The starting design is a nanobody set against a DUF2147 domain-containing protein from Neptunitalea chrysea. Each chain is numbered sequentially, without an antibody numbering scheme.

Target: MKLKYIVGVVIMMLSFKLSAQQTQPNMAQKLIGTWVSEDDTKLKLVIGNTTYSEYYDGELLETFGYMIGPQCGDETDFNAQFLKSTDASGQEFCYELYGADANGSGVLSMRYLGNGKIFVYNKQ

Starting nanobody: DVQLVESGGGLVQPGGSLRLSCAASESILSLYTMAWYRQGPGEQRELVAVIIFYGSTKYADSVKGRFTISRDNAKNMVYLLMSNLRPEDTAVYYCNRGSKDPWGQGTQVTVSS

This is the structural model for those sequences.
């Protein structure tokens, strides 16, 4: 009885690992990388798992914590994906993610909620 | 698409101040990261200051504490306030949204005793 449950838990954990790799939203994985602004090729994002660093003309400007969810600022939309970034002082910046490397495009597209502009980045 | 016109340059003595202005043909400067560059005689164009689309500012080390970039969205203007000017600040100054826009004519700043 206990061995059956222990084996079931182990199989479930292994299945969860494999399922997590296959069933997790690809947006978070597709965000990881180096991205160059379409508007200004001197503006670069280096996006990691939980933080991203912003560079201008090769100099580090800031490193932000970020998370993806259905809410940022005053916006809540369960049909959207928001990127909430937080600087060292605790100030938040909100983006609506439209796409990250969709179909191998190498394009990151997101709207900054502070001014409504859609920013486009190309993967380096 | 957007034409940027620099103004406010001139001849000043060391230690003096100038405010440069960047005017746009369209009311869109609040949407973009904006930067000031300069090019001295025989030199490559170099970044001086940037104001990011979300409002943060950054400066080249050579001008930190002396120059201030700012934006007036109501007037559709970007400014560079230059204080404690030095002879090595002599250059043509340009504003730009990034590498994709054509460069304007710039505005000459000459710091000479």
């Amino acid at each position: 009885m206990k061995l059956k449950y222990i084996v079931g838990v182990v199989i479930m954990m292994l299945s969860f690992k494999l399922s997590a790799q296959q069933t997790q939203p690809n947006m978070a994985q597709k965000l990881i990388g180096t991205w160059v602004s379409e508007d200004d090729t001197k503006l670069k994002l280096v996006i990691g798992n939980t933080t991203y660093s912003e560079y201008y003309d090769g100099e580090l400007l800031e490193t932000f914590g970020y998370m993806i969810g259905p809410q940022c600022g005053d916006e809540t939309d369960f049909n959207a994906q928001f990127l909430k970034s937080t600087d060292a002082s605790g100030q938040e910046f909100c983006y609506e993610l439209y796409g990250a490397d969709a179909n191998g495009s190498g394009v990151l597209s997101m709207r900054y909620l502070g001014n409504g502009k859609i920013f486009v980045y190309n993967k380096q | 698409d957007v034409q940027l016109v620099e103004s406010g340059g001139g001849l000043v003595q060391p230690g003096g101040s100038l405010r440069l202005s960047c005017a746009a043909s369209e009311s869109i400067l609040s949407l973009y990261t904006m930067a000031w560059y300069r090019q001295g005689p025989g030199e490559q164009r170099e970044l001086v200051a940037v104001i990011i689309f979300y409002g943060s500012t950054k400066y080249a080390d050579s001008v930190k504490g002396r120059f201030t970039i700012s934006r007036d969205n109501a007037k559709n203007m970007v400014y560079l306030l230059m204080s404690n000017l030095r002879p090595e600040d002599t250059a043509v100054y340009y504003c730009n949204r990034g590498s994709k826009d054509p460069w304007g004519q710039g505005t000459q700043v000459t710091v000479s005793s």

The nanobody's CDR2 lies against the target's strands, with Phe53 and Tyr54 among aromatic side chains. CDR1 reaches the target's Asp39, Asn115 and Lys117, while CDR3 meets the stretch from Glu38 to Thr41. All structures and outcomes here are a model's predictions, unverified by experiment. Each candidate mutates the incumbent, the best design so far, and is compared with it.

What happens with Y32W+V50E? The binder's Tyr32 rests against the target's Asp39 and Lys117, and Val50 against the target's Tyr56.

Prediction: The pair is strongly deleterious, and the model cannot place the nanobody reliably. Extra bulk at 32 or a charge against an aromatic ring could be responsible.

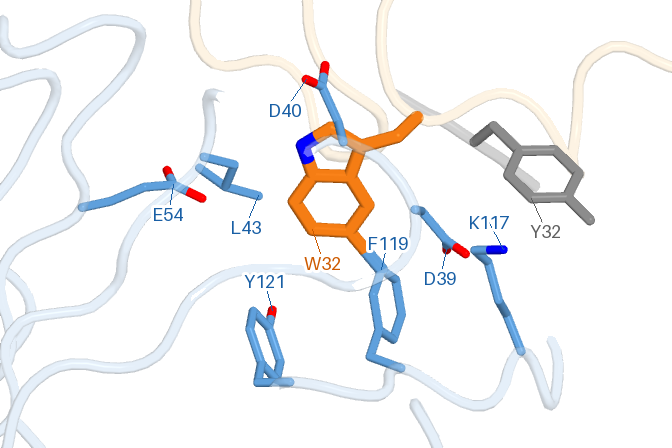
Y32W near the target's Asp39 and Lys117, with the old side chain gray, the new one orange and target residues blue. In every panel, a dashed line is a polar contact in that particular model; some don't hold up in repeat predictions, and the text doesn't count them.

How does L31W+Y54K fare? Leu31 touches the target's Asn115 and Lys117. Tyr54 hydrogen-bonds to the target's Glu54 and nestles against its Phe64, Phe93 and Tyr112.

Prediction: It ranks lower. Trp31 keeps the same partners, though Tyr32 loses its own. Lys54 forms a salt bridge with Glu54 and hydrogen bonds to the target's Tyr52 and Tyr95, but may fill this aromatic pocket less well than a ring.

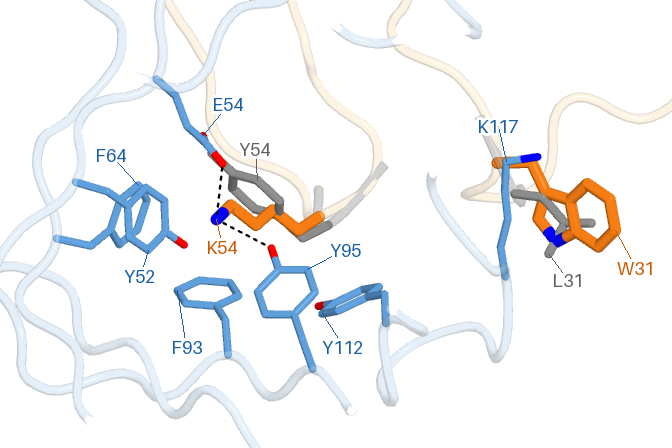
Y54K and L31W with the target's Glu54, Phe64, Phe93 and Lys117.

What about S99T, where the binder's serine hydrogen-bonds to the target's Thr41?

Prediction: The mutation is neutral, and the incumbent stays. Thr99 only grazes the target's Asp39, Asp40 and Thr41, so that hydrogen bond alone seems dispensable.

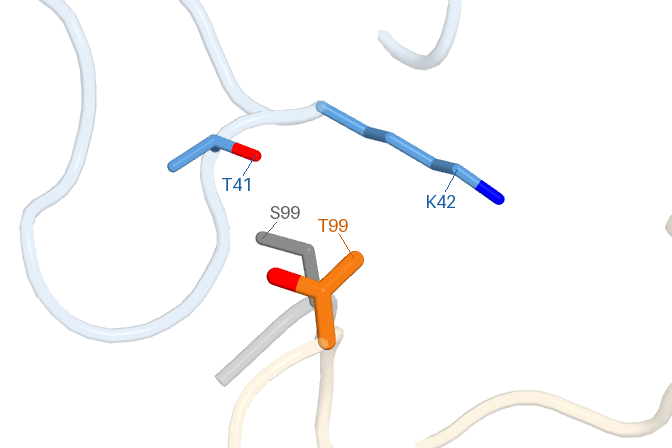
S99T beside the target's Thr41 and Lys42.

What does V50S+K100R do? Val50 leans on the target's Tyr56, and Lys100 hydrogen-bonds to the backbone of the target's Glu38.

Prediction: The candidate comes out far behind, with no dependable binding geometry. Both polar replacements for Val50 have now fared badly, hinting that Tyr56 prefers a nonpolar neighbor, though neither was tested alone.

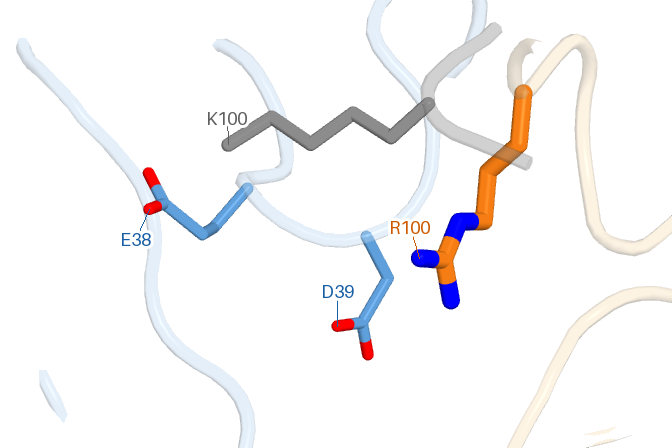
K100R, overlaid on the incumbent's pose, near the target's Glu38 and Asp39.

How does I52L+Y54K compare? Ile52 contacts the target's Leu61, and Tyr54 occupies the aromatic pocket beside the target's Glu54.

Prediction: The combination is unfavorable. Leu52 still meets Leu61, and Lys54 again pairs with Glu54. Lysine is common to two lower-ranked candidates, suggesting that a salt bridge does not make up for the ring.

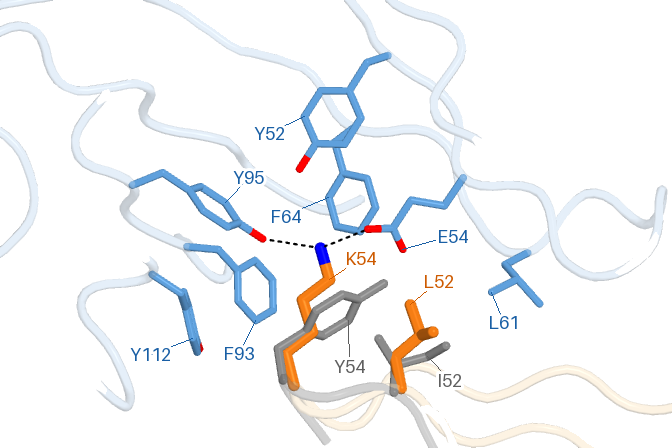
Y54K and I52L with the target's Glu54, Leu61, Phe64 and Phe93.

What if L31F puts a ring where leucine meets the target's Asn115 and Lys117?

Prediction: The ranking hardly moves, and Leu31 stays. Phenylalanine touches the same two residues, apparently finding little more to grip.

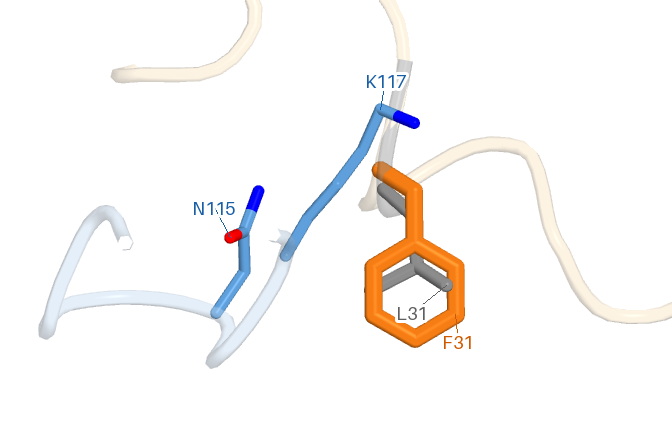
L31F beside the target's Asn115 and Lys117.

What is the effect of G98Y? The binder's Gly98 only brushes the target's Asp39 and Asp40.

Prediction: It is highly deleterious, leaving the nanobody's position uncertain. There may be no room for a large side chain, or CDR3 may need glycine's backbone flexibility.

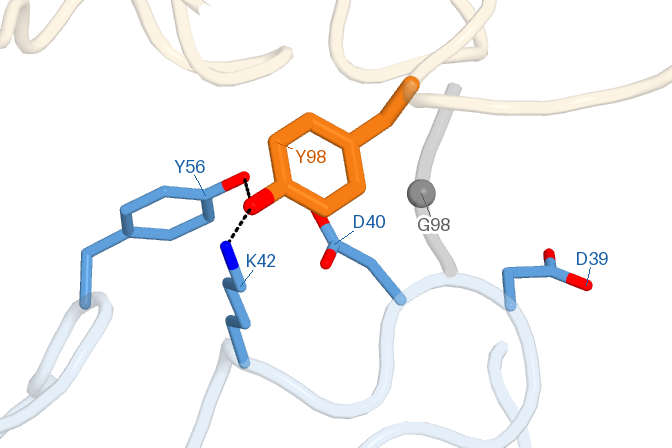
G98Y with the target's Asp39, Asp40, Lys42 and Tyr56.

Where does F53Y+G98L land? Phe53 sits against the target's Tyr95, Tyr112 and Phe119, while Gly98 skims the target's two aspartates.

Prediction: It ranks much lower, and no convincing complex emerges. The previous candidate casts suspicion on losing Gly98, but this pair cannot separate the two mutations.

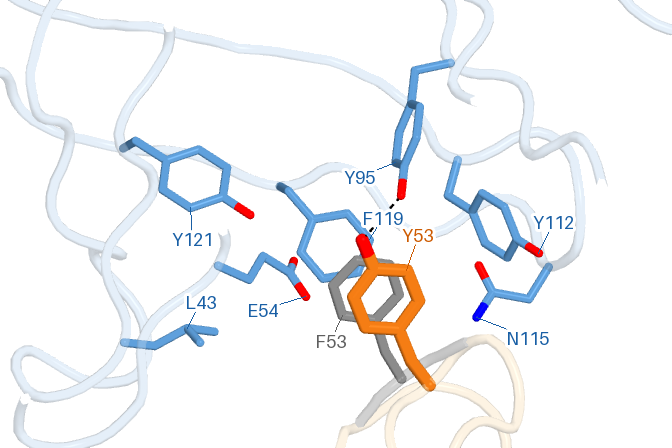
F53Y among the target's Tyr95, Tyr112 and Phe119.

And F53Y alone, against the same three target rings?

Prediction: The mutation is beneficial, and this candidate becomes the incumbent. Tyr53 keeps all three contacts and adds a hydrogen bond to Tyr95, the likely source of the gain. Elsewhere, the binder's Tyr37 gains a hydrogen bond to the target's Asp57, and Tyr32 leaves Asp39. The previous result now points to G98L.

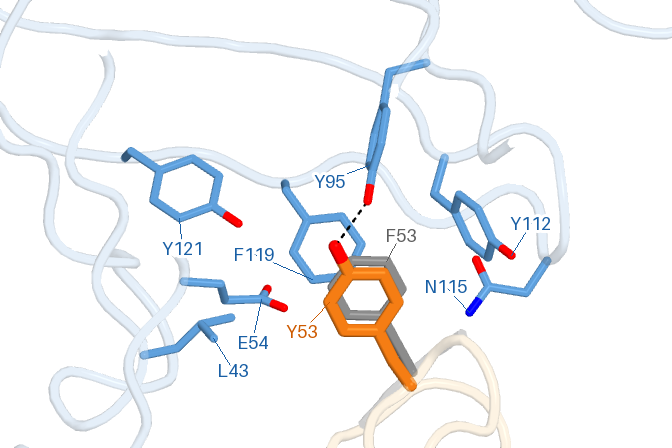
F53Y with the target's Leu43, Tyr95, Tyr112 and Phe119.

What does K100N change? In the new incumbent, Lys100 lies against the target's Asp39.

Prediction: The effect is neutral, so lysine is retained. Asn100 hydrogen-bonds to the target backbone at Glu38 and Asp39, and the backbone of the binder's Ser99 bonds to Asp40. A positive charge seems optional here.

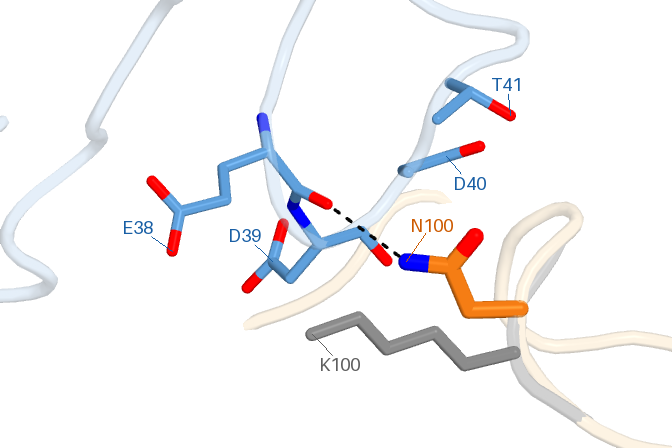
K100N near the target's Glu38, Asp39 and Asp40.

How does A35G+Y54F turn out? Ala35 touches the target's Tyr56, and Tyr54 offers its hydroxyl to the target's Glu54.

Prediction: It falls far behind, without a trustworthy placement. Phenylalanine cannot make that hydrogen bond, while glycine removes a methyl group and may loosen the nanobody's fold. Either could account for the drop.

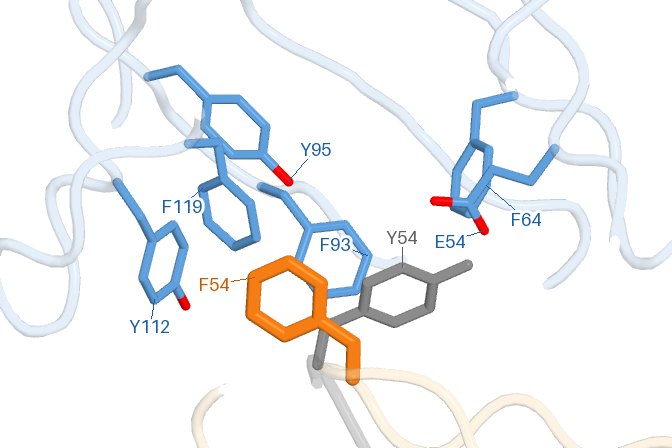
Y54F with the target's Glu54, Phe64, Phe93 and Tyr112.

What follows from S99G? Ser99 now hydrogen-bonds to both the side chain and backbone of the target's Thr41.

Prediction: The candidate ranks lower. Gly99 makes only a glancing contact with the target's Lys42, and the binder's Tyr37 loses hydrogen bonds to Lys42 and Asp57. Since threonine was tolerated, a small side chain may help by steadying the loop.

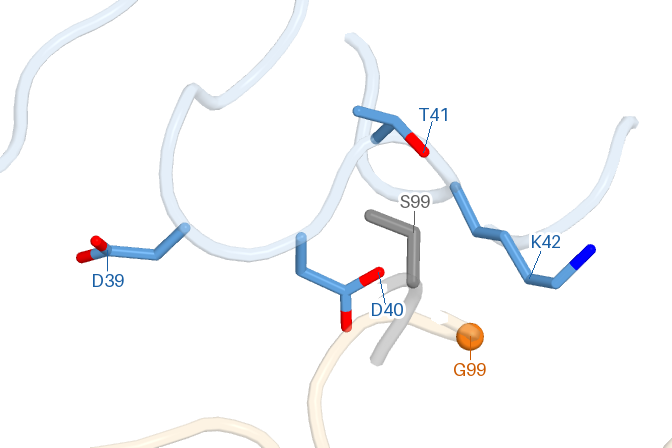
S99G beside the target's Asp40, Thr41 and Lys42.

What about G98I+S99Y? Gly98 lightly touches the target's Asp40 and Tyr56, and Ser99 is bonded to the target's Thr41.

Prediction: The pair is very unfavorable, and the model settles on no clear arrangement. Every candidate replacing Gly98 has behaved this way, although Tyr99 may add crowding of its own.

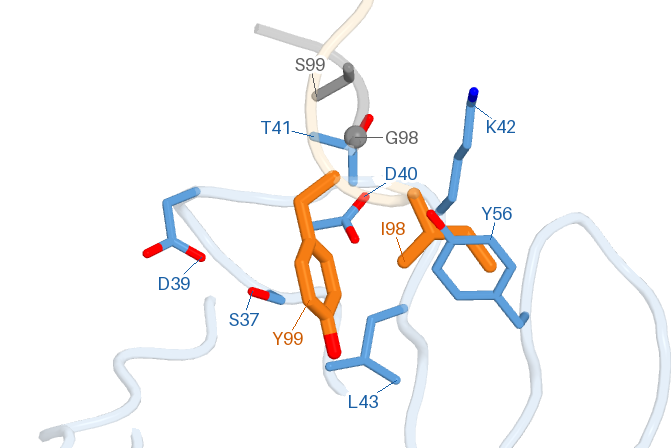
S99Y and G98I, overlaid on the incumbent's pose, near the target's Asp40, Thr41 and Tyr56.

How does S99R do, placing arginine where serine bonds to Thr41 in the target's acidic loop?

Prediction: It is strongly deleterious. Arg99 loses the Thr41 bonds and scarcely reaches the target's Asp39, which Lys100 no longer contacts. The side chain is probably too long for this spot, despite its complementary charge.

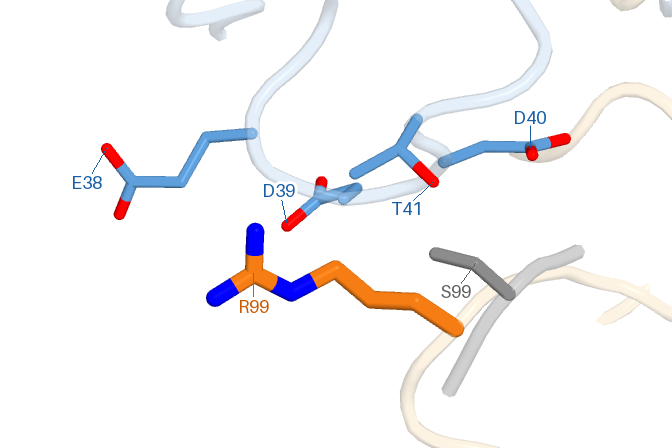
S99R with the target's Glu38, Asp39, Asp40 and Thr41.

What comes of Y53W? Tyr53 hydrogen-bonds to the target's Tyr95 and presses against it, Tyr112 and Phe119.

Prediction: The candidate ranks far lower. Trp53 keeps Tyr112 and Phe119 and reaches the target's Leu43, but loses Tyr95 entirely. The neighboring Tyr54 also stops packing against the target's Glu54, suggesting that the double ring disturbs the fit.

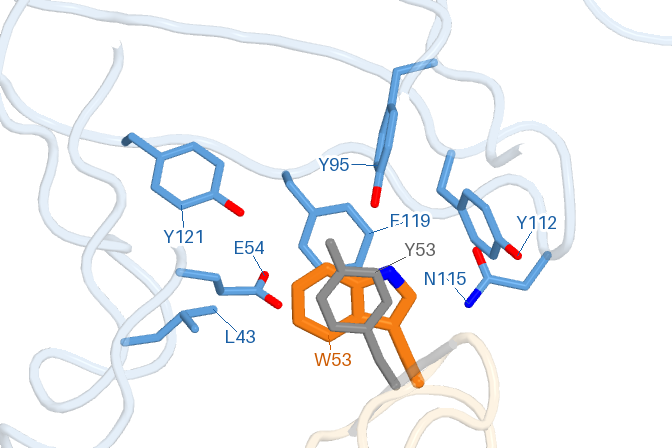
Y53W among the target's Leu43, Tyr95, Tyr112 and Phe119.

What does T33N+S56G bring? Thr33 rests on the target's Tyr56, while the binder's Ser56 has no consistent partner.

Prediction: It comes out ahead and becomes the incumbent. Asn33 hydrogen-bonds to the target's Asp40, and Gly56 remains without a steady contact. The binder's Ile52 now reaches Tyr56, and Lys58 forms a salt bridge with the target's Glu59, though Tyr37, Lys58 and Ser99 each lose a hydrogen bond. The Asp40 bond or a more pliable CDR2 could explain the gain; neither mutation was tested alone.

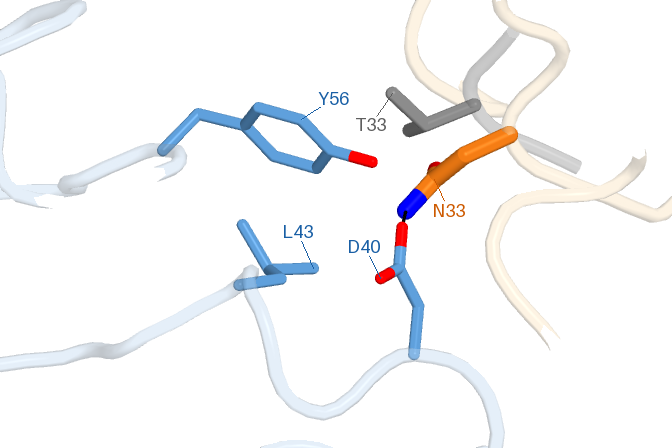
T33N with the target's Asp40, Leu43 and Tyr56.

The best design overall carries T33N+F53Y+S56G. It ranks far above the start, with moderate confidence in its predicted interface.

Final nanobody: DVQLVESGGGLVQPGGSLRLSCAASESILSLYNMAWYRQGPGEQRELVAVIIYYGGTKYADSVKGRFTISRDNAKNMVYLLMSNLRPEDTAVYYCNRGSKDPWGQGTQVTVSS

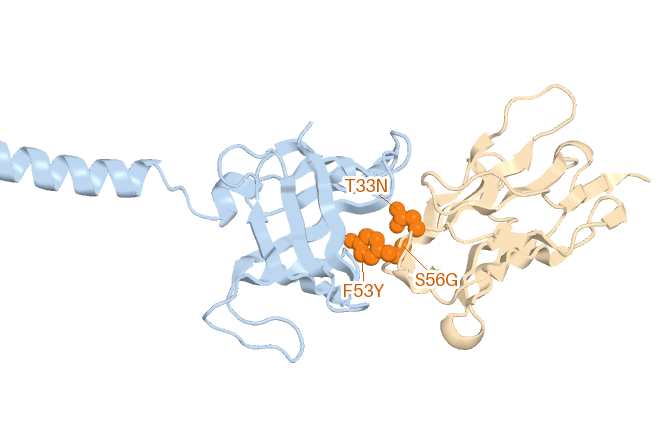
The final complex, with the target pale blue, the binder pale orange and side chains differing from the start as orange spheres.

For this target, the predictions favor an interface centered on two CDR2 tyrosines, combining aromatic packing with hydrogen bonds. The binder's Tyr53 bonds to the target's Tyr95, and its Tyr54 to the target's Glu54. Nonpolar binder residues at 47, 50 and 52 cover the target's Tyr56 and Leu61, with Lys58 pairing with Glu59 alongside.

Facing the target's acidic loop, the predictions favor glycine at 98, serine or threonine at 99, and Asn33 in combination with Gly56. There is latitude for leucine or phenylalanine at 31, and lysine or asparagine at 100. They disfavor tryptophan at 53, bulk at 98, and arginine or glycine at 99. On the weaker evidence of paired mutations, they also argue against replacing Tyr54 or making position 50 polar.